Designing a minibinder against a cupin

The target was a cupin from the Terrabacteria group, possibly one domain of the protein.

Target sequence: MIARLALERSPERSLRDAGLNPQRWSAGPHAVFAPHSHAHNKRLFVLRGRIRFNDEWLEAPDGIRIPAGFEHSAVAGDHGVECIEAFEERR

Starting binder: MKKVILQIGKHEVIVELEKLSENTLRLKIIDPNGNSMVMKIDVDGDDIEVTVEEIDEKVFADFSTEEQDELNDQVREEASKVMGRKIDLNVFPG

Co-folded model of the target and the binder:
């Protein structure tokens, strides 16, 4: 359900070229994002640190696409994480 | 500091907004169960950076995706009022 995204340019450029409105965010070590889902597809790239989505660890410059309605949780790594993300549908 | 109570479906959500500077806002959003999330929002032109300063593990656990969208819409409006310009914020990182 979560799909890996190939990256041919910087994460921010990739999202903006797709017509999306990216938002950068960071969280401290071990921050827990409880299981949840979103109404819209989301693209997310790791810029720094590590974060685990469900059972899959990501690090810079890994990217994923999370389908609308797909339940996921996340945990920031030992040194925190910085990500950039955008919903595919403006909302 | 501004405090608003938002009605999101059946939920009452408390939002505390503090303008820290021309380009910086701190939000604390408290769900009906008393769980909260604190975010510092830095605006640089059209770019928005969110620092999750605190997040309770169960915050918004009972919210549907429709309620999340509605919360996003209402918080964007309140943040834009406080900052005096459109802030296209998403309060559900991750």
């Amino acid at each position: 359900m979560i799909a890996r995204l190939a990256l041919e340019r910087s994460p921010e450029r990739s999202l903006r070229d797709a017509g999306l409105n990216p938002q950068r965010w960071s969280a401290g070590p071990h921050a827990v994002f409880a299981p949840h889902s979103h109404a819209h597809n989301k693209r997310l790239f790791v810029l720094r640190g590590r974060i685990r989505f469900n059972d899959e660890w990501l690090e810079a410059p890994d990217g994923i696409r999370i389908p609308a309605g797909f339940e996921h949780s996340a945990v920031a790594g030992d040194h925190g994480v910085e990500c950039i993300e955008a919903f595919e549908e403006r909302r | 500091m501004k405090k608003v109570i938002l009605q999101i479906g059946k939920h009452e959500v408390i939002v505390e907004l503090e303008k820290l500077s021309e380009n910086t806002l701190r939000l604390k959003i408290i769900d009906p169960n008393g769980n909260s999330m604190v975010m510092k929002i830095d605006v640089d032109g059209d770019d928005i950076e969110v620092t999750v300063e605190e997040i309770d593990e169960k915050v918004f656990a009972d919210f549907s995706t429709e309620e999340q969208d509605e919360l996003n819409d209402q918080v964007r409006e309140e943040a834009s009022k406080v900052m005096g310009r459109k802030i296209d914020l998403n309060v559900f990182p991750g």

Nothing was tested at the bench: all structures and effects on binding are a model's predictions.

Step 1. With phenylalanine in place of both Asp69 and Leu89, the binder underperformed badly in silico, and the starting design remained the template. Phe69, on the first helix, settled against the target's Ala39, while loop residue Phe89 only grazed target Gln23, as leucine had. On the binder's fifth strand, Ile48 lost its packing and backbone pairing, and Glu49 its salt bridge to target Arg24. The added bulk may have shifted the binder.

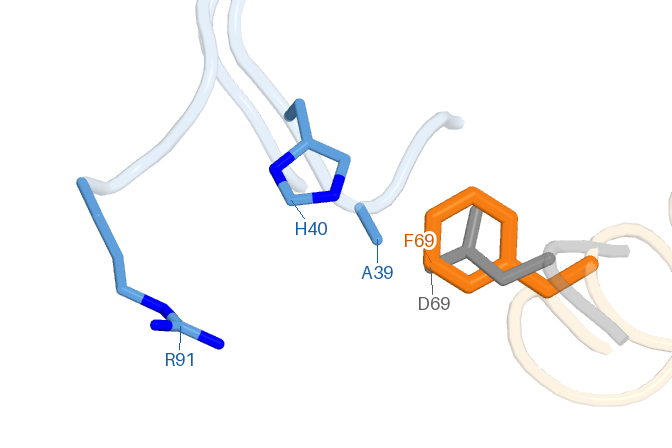
Phenylalanine in place of Asp69, with the old side chain gray, the new one orange, and target residues Ala39, His40 and Arg91 blue. These views use one predicted model apiece and draw its polar contacts as dashes; a bond that most other predictions lack is treated as absent in the text.

Step 2. Valine in place of Ile8 and proline in place of Ile48 had a negative predicted effect and were dropped. Position 8 made no lasting target contact either way. Ile48 had packed against target Gln23 and paired backbones with target Arg24, whereas proline only brushed them. Lacking an amide hydrogen, proline suits strand pairing poorly, making it the likelier cause.

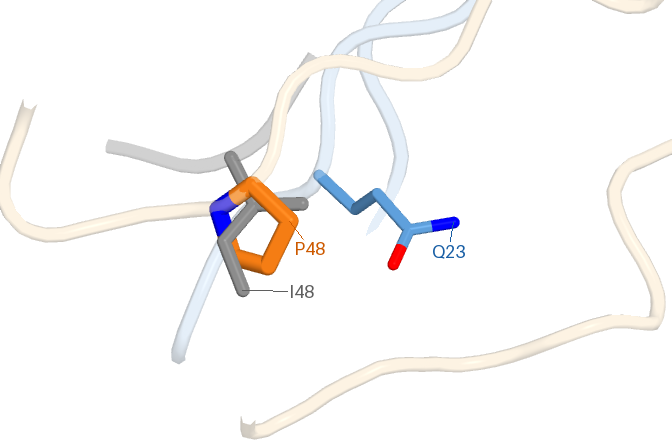
Proline in place of Ile48, with target Gln23.

Step 3. Leucine in place of Ile55 and glutamate in place of Asp73 were expected neither to help nor to hurt, so the template stood. At the end of the fifth strand, leucine covered the target's Phe33 as its isomer had. Helix position 73 had no persistent contact with either acid.

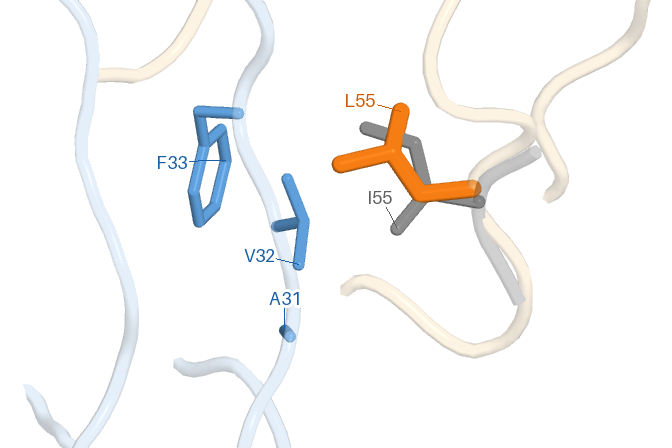
Leucine in place of Ile55, with target Ala31, Val32 and Phe33.

Step 4. Serine in place of Asp47, together with glutamine in place of Gly94, underperformed in silico and was set aside. Serine removed a like charge near target Glu12 but also the salt bridge to target Arg16. The backbone of Gly94, the binder's C-terminus, had hydrogen-bonded to the target's His36, His38, Lys42, His72 and Glu85. Glutamine added packing against target Trp25 and Phe33 but gave up the Glu85 bond, as did the binder's Asn90. Either change could have been responsible.

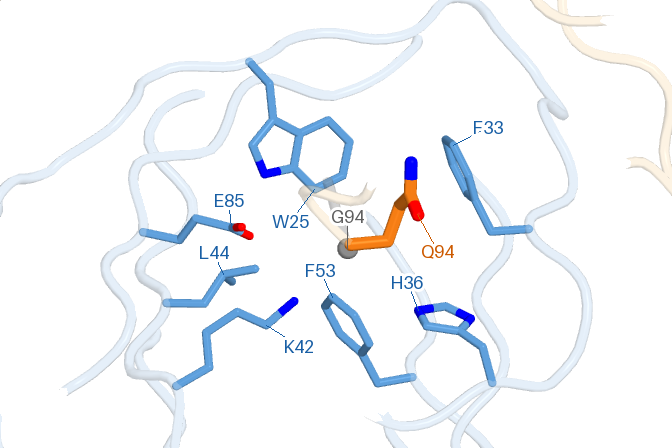
Glutamine in place of Gly94, with target Trp25, Phe33, His36, Lys42, Leu44, Phe53 and Glu85.

Step 5. The predicted effect of valine in place of Ile55 and asparagine in place of Asp69 was negative, and neither was kept. The shorter valine rested on target Ala31 instead of Phe33, although the binder's Val52 now reached that ring. Asn69 only skimmed target Ala39, and its neighbor Gln68 lost a hydrogen bond to the backbone of target Ser37. Shorter reach or the missing charge may have mattered.

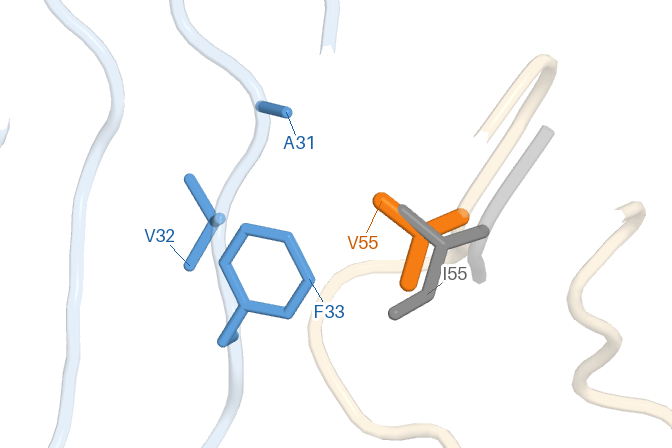
Valine in place of Ile55, with target Ala31, Val32 and Phe33.

Step 6. Asparagine in place of Ile48 and threonine in place of Val52 were expected to hurt severely and were discarded. In the template, these strand residues packed against the target's Gln23 and Ala27 and paired backbones with its Arg24 and Ser26. The variant could not be placed reliably on the target, leaving its contacts unknown. Making both positions polar plausibly undermined the pairing or the binder's own fold.

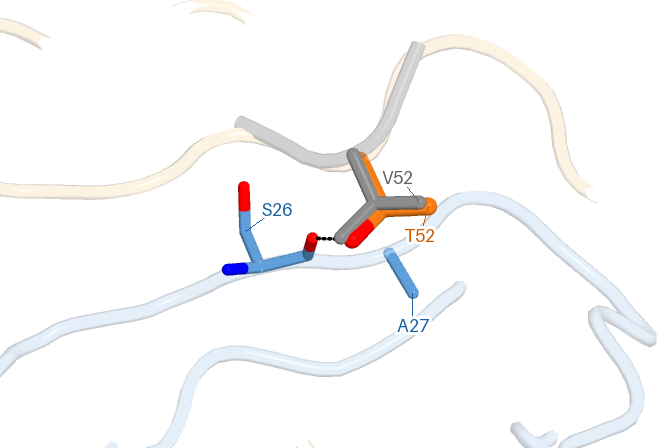
Threonine in place of Val52, with target Ser26 and Ala27.

Step 7. With leucine in place of Val50 and methionine in place of Arg76, the design matched the template in silico without replacing it. Leucine retained valine's backbone bonds to target Arg24 and Ser26 and its packing on Trp25, though not on Gln23. Helix position 76 remained uninvolved. The binder's Asp47 lost its salt bridge and Ile48 its contacts, so the contacts do not explain the even result.

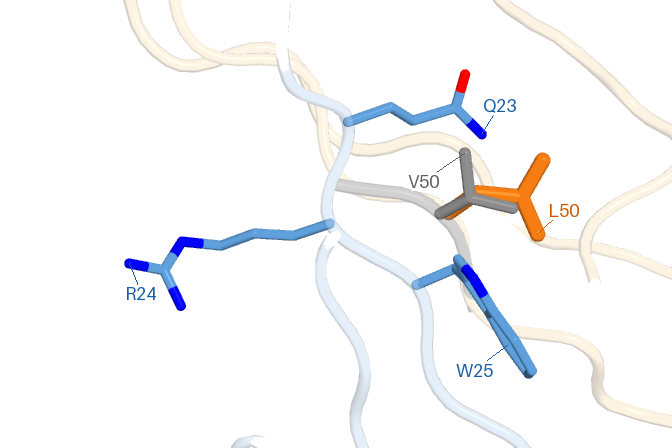
Leucine in place of Val50, with target Gln23, Arg24 and Trp25.

Step 8. Tyrosine in place of Asn90 and isoleucine in place of Pro93 had a neutral predicted effect and were not adopted. In the binder's tail, tyrosine preserved asparagine's hydrogen bonds to target Gln23 and Glu85 and now packed against both, as well as Phe87. Isoleucine extended proline's contact with target Trp25 to Phe33 and Glu85. The binder's Phe92 lost its backbone bond to target Lys42, perhaps offsetting these gains.

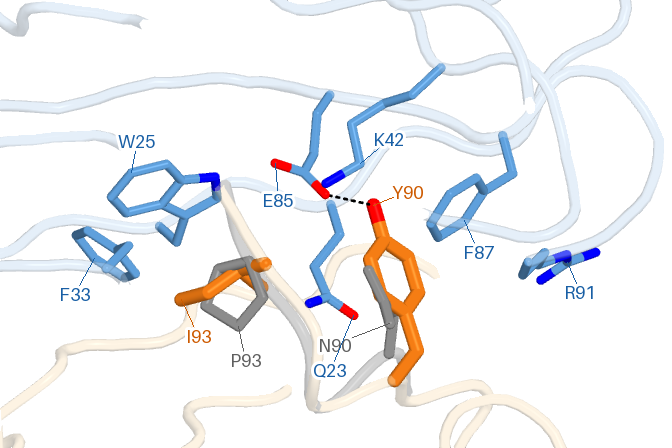
Tyrosine in place of Asn90 and isoleucine in place of Pro93, with target Gln23, Trp25, Phe33, Lys42, Glu85, Phe87 and Arg91.

Step 9. Leucine in place of Asp73 and phenylalanine in place of Arg76 made no appreciable difference in silico, and the template stayed. Both helix positions went from no regular contact to just brushing target Arg91, presumably burying little of their new hydrophobic surface. The binder's Asp88 gained a salt bridge to that arginine, while its Glu49 lost the one to target Arg24.

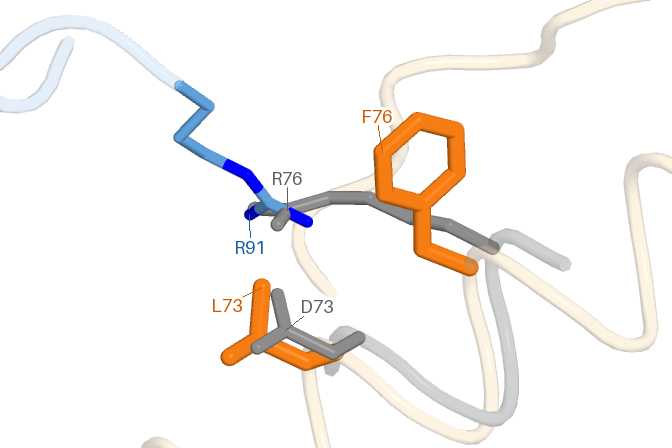
Leucine in place of Asp73 and phenylalanine in place of Arg76, with target Arg91.

Step 10. Glutamate in place of Asp69 and lysine in place of Gly94 were expected to hurt, and the pair was rejected. Glutamate, like aspartate, hardly met target Ala39 and His40. Lysine packed against target Phe33, but the terminal backbone kept only its bonds to target Lys42 and His72. The binder's Asn90 and Phe92 lost hydrogen bonds too, suggesting that the tail was less well seated.

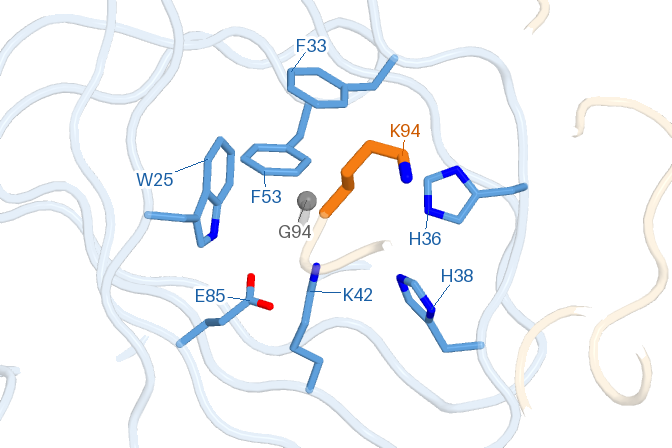
Lysine in place of Gly94, with target Trp25, Phe33, His36, His38, Lys42, Phe53 and Glu85.

Step 11. Aspartate in place of Glu57 and alanine in place of Gly94 outperformed the template in silico and became the new one. Loop residue 57 still lay against target Val32. Alanine set its methyl group among the target's Trp25, Phe33 and Phe53, and the binder's Pro93 also reached Phe33. The terminal backbone held on to target His72 and Glu85 but released its other partners. Filling this aromatic pocket was the likelier benefit, though alanine was not tested alone.

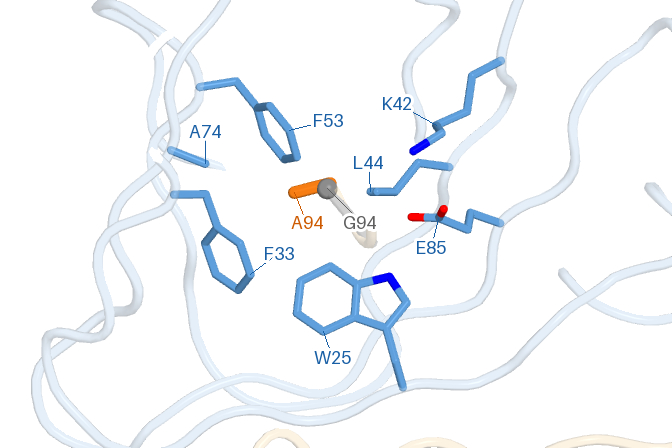
Alanine in place of Gly94, with target Trp25, Phe33, Lys42, Leu44, Phe53, Ala74 and Glu85.

Step 12. For aspartate in place of Glu49 and arginine in place of Ala94, the predicted effect was negligible, and the template was retained. Either acid at position 49 lay against target Arg24 and near the like-charged Glu82. Arginine kept the aromatic packing and added hydrogen bonds to target Ala34, His36 and Lys42, so a long side chain could evidently fit. Lost contacts at the binder's Asn90 and Phe92 may have cancelled the gain.

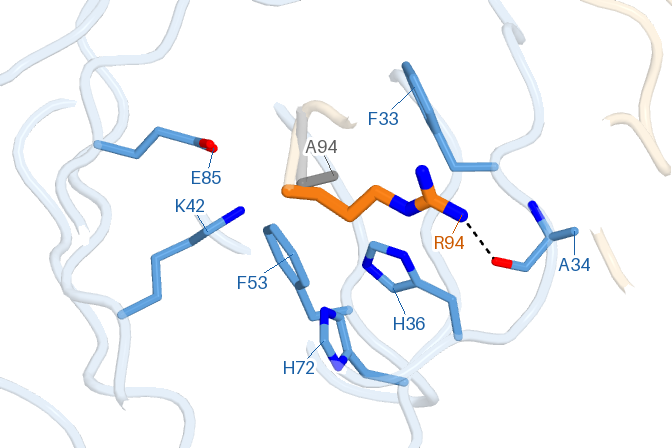
Arginine in place of Ala94, with target Phe33, Ala34, His36, Lys42, Phe53, His72 and Glu85.

Step 13. Alanine in place of Thr51 and histidine in place of Asp56 performed on a par with the template in silico and were left behind. Strand position 51 only glanced off target Ser26 either way, and loop position 56 lost a marginal contact with target Val32. Both seemed peripheral.

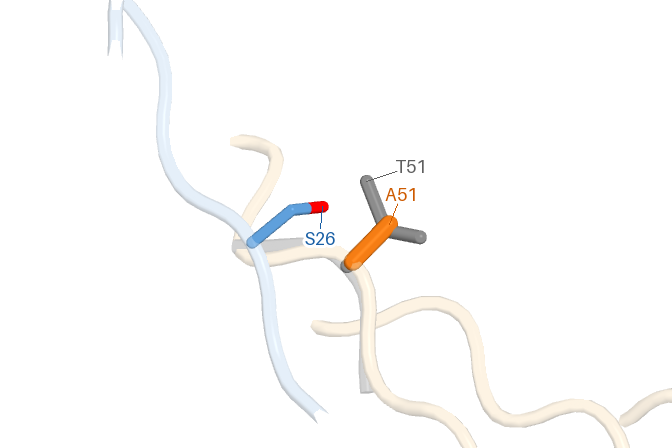
Alanine in place of Thr51, with target Ser26.

Step 14. Serine in place of Glu49 and glutamate in place of Asp69 had a positive predicted effect, and both entered the template. Serine gave up packing on target Arg24 but removed a negative charge near target Glu82. The longer acid at 69 packed against target Ala39 and hydrogen-bonded to His40, which aspartate had only skimmed. It had managed neither in step 10, so any benefit probably depended on context.

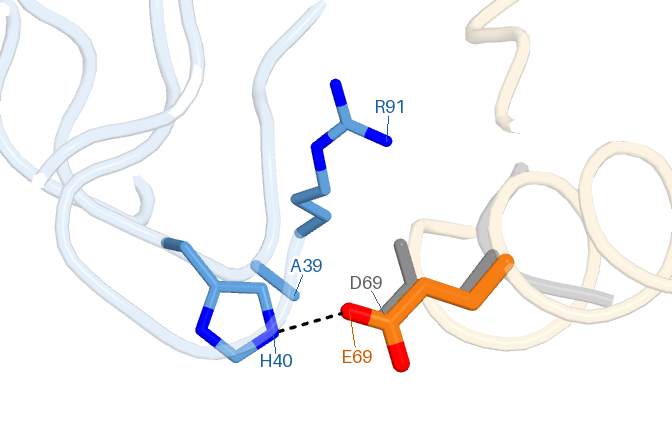
Glutamate in place of Asp69, with target Ala39, His40 and Arg91.

Step 15. Asparagine in place of Asp88 and alanine in place of Leu89 were expected to leave binding much as it was, and were not carried forward. Both loop positions made only fleeting contact with target Gln23, before and after. The binder's Asn90 slipped off target Phe87 at no evident cost.

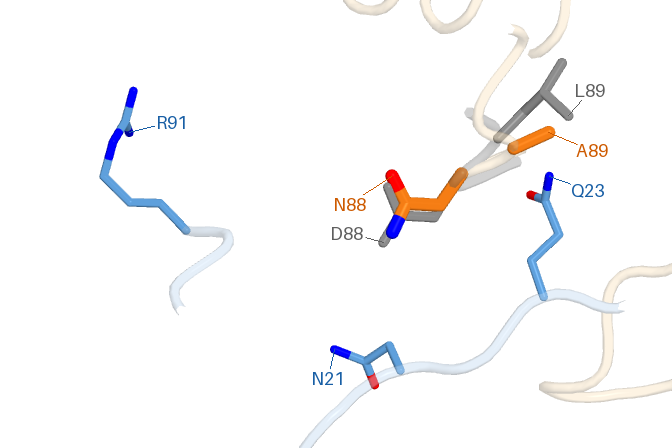
Asparagine in place of Asp88 and alanine in place of Leu89, with target Asn21, Gln23 and Arg91.

Step 16. With arginine in place of Gln68 and aspartate in place of Asn72, the design outperformed the template in silico and replaced it. Arginine traded a hydrogen bond to the backbone of target Ser37 for packing on His36. The binder's Thr65 now bonded to Ser37, its Ala94 to target His38, and its Ile55 reached target Ala31. Asp72, like asparagine, had no stable contact. The helix may have sat better, but neither change could be credited alone.

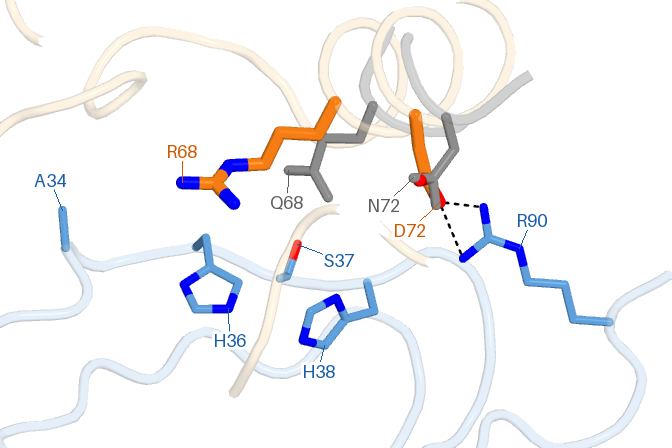
Arginine in place of Gln68 and aspartate in place of Asn72, with target Ala34, His36, Ser37, His38 and Arg90.

The design from step 16 was the best overall. Carrying Ser49, Asp57, Arg68, Glu69, Asp72 and Ala94, it far outperformed the starting binder in silico, with a confidently modelled interface.

Final binder: MKKVILQIGKHEVIVELEKLSENTLRLKIIDPNGNSMVMKIDVDGDDISVTVEEIDDKVFADFSTEEREELDDQVREEASKVMGRKIDLNVFPA

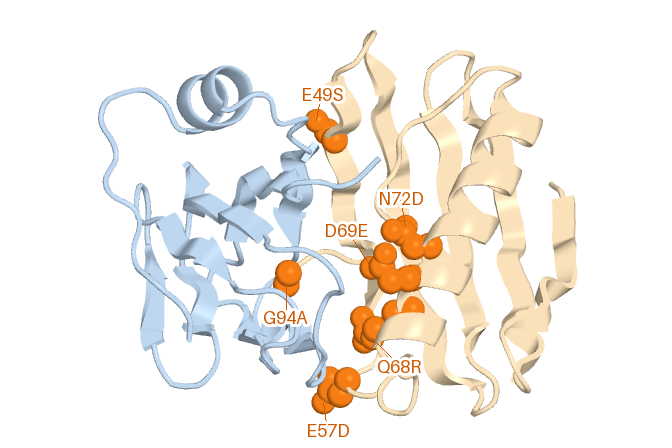
The final complex, with the target pale blue, the binder pale orange, and side chains differing from the start as orange spheres.

The predictions favored a binder strand paired with target Arg24 and Ser26, with hydrophobic residues at binder positions 48, 50 and 52, isoleucine or leucine at 55 over target Phe33, and Asp47 facing target Arg16. Position 49 needed no acid. They also favored a C-terminus bonded to target His72 and Glu85, with alanine, or comparably arginine, at 94 against target Trp25, Phe33 and Phe53. On the binder's helix, Thr65, Arg68 and Glu69 suited the target's loop from His36 to Ala39.

Since changes came in pairs, the warnings were tentative. The predictions argued against proline at binder position 48, polar residues at 48 and 52 together, phenylalanine at 69 and 89 together, valine at 55 with asparagine at 69, and glutamine or lysine at 94.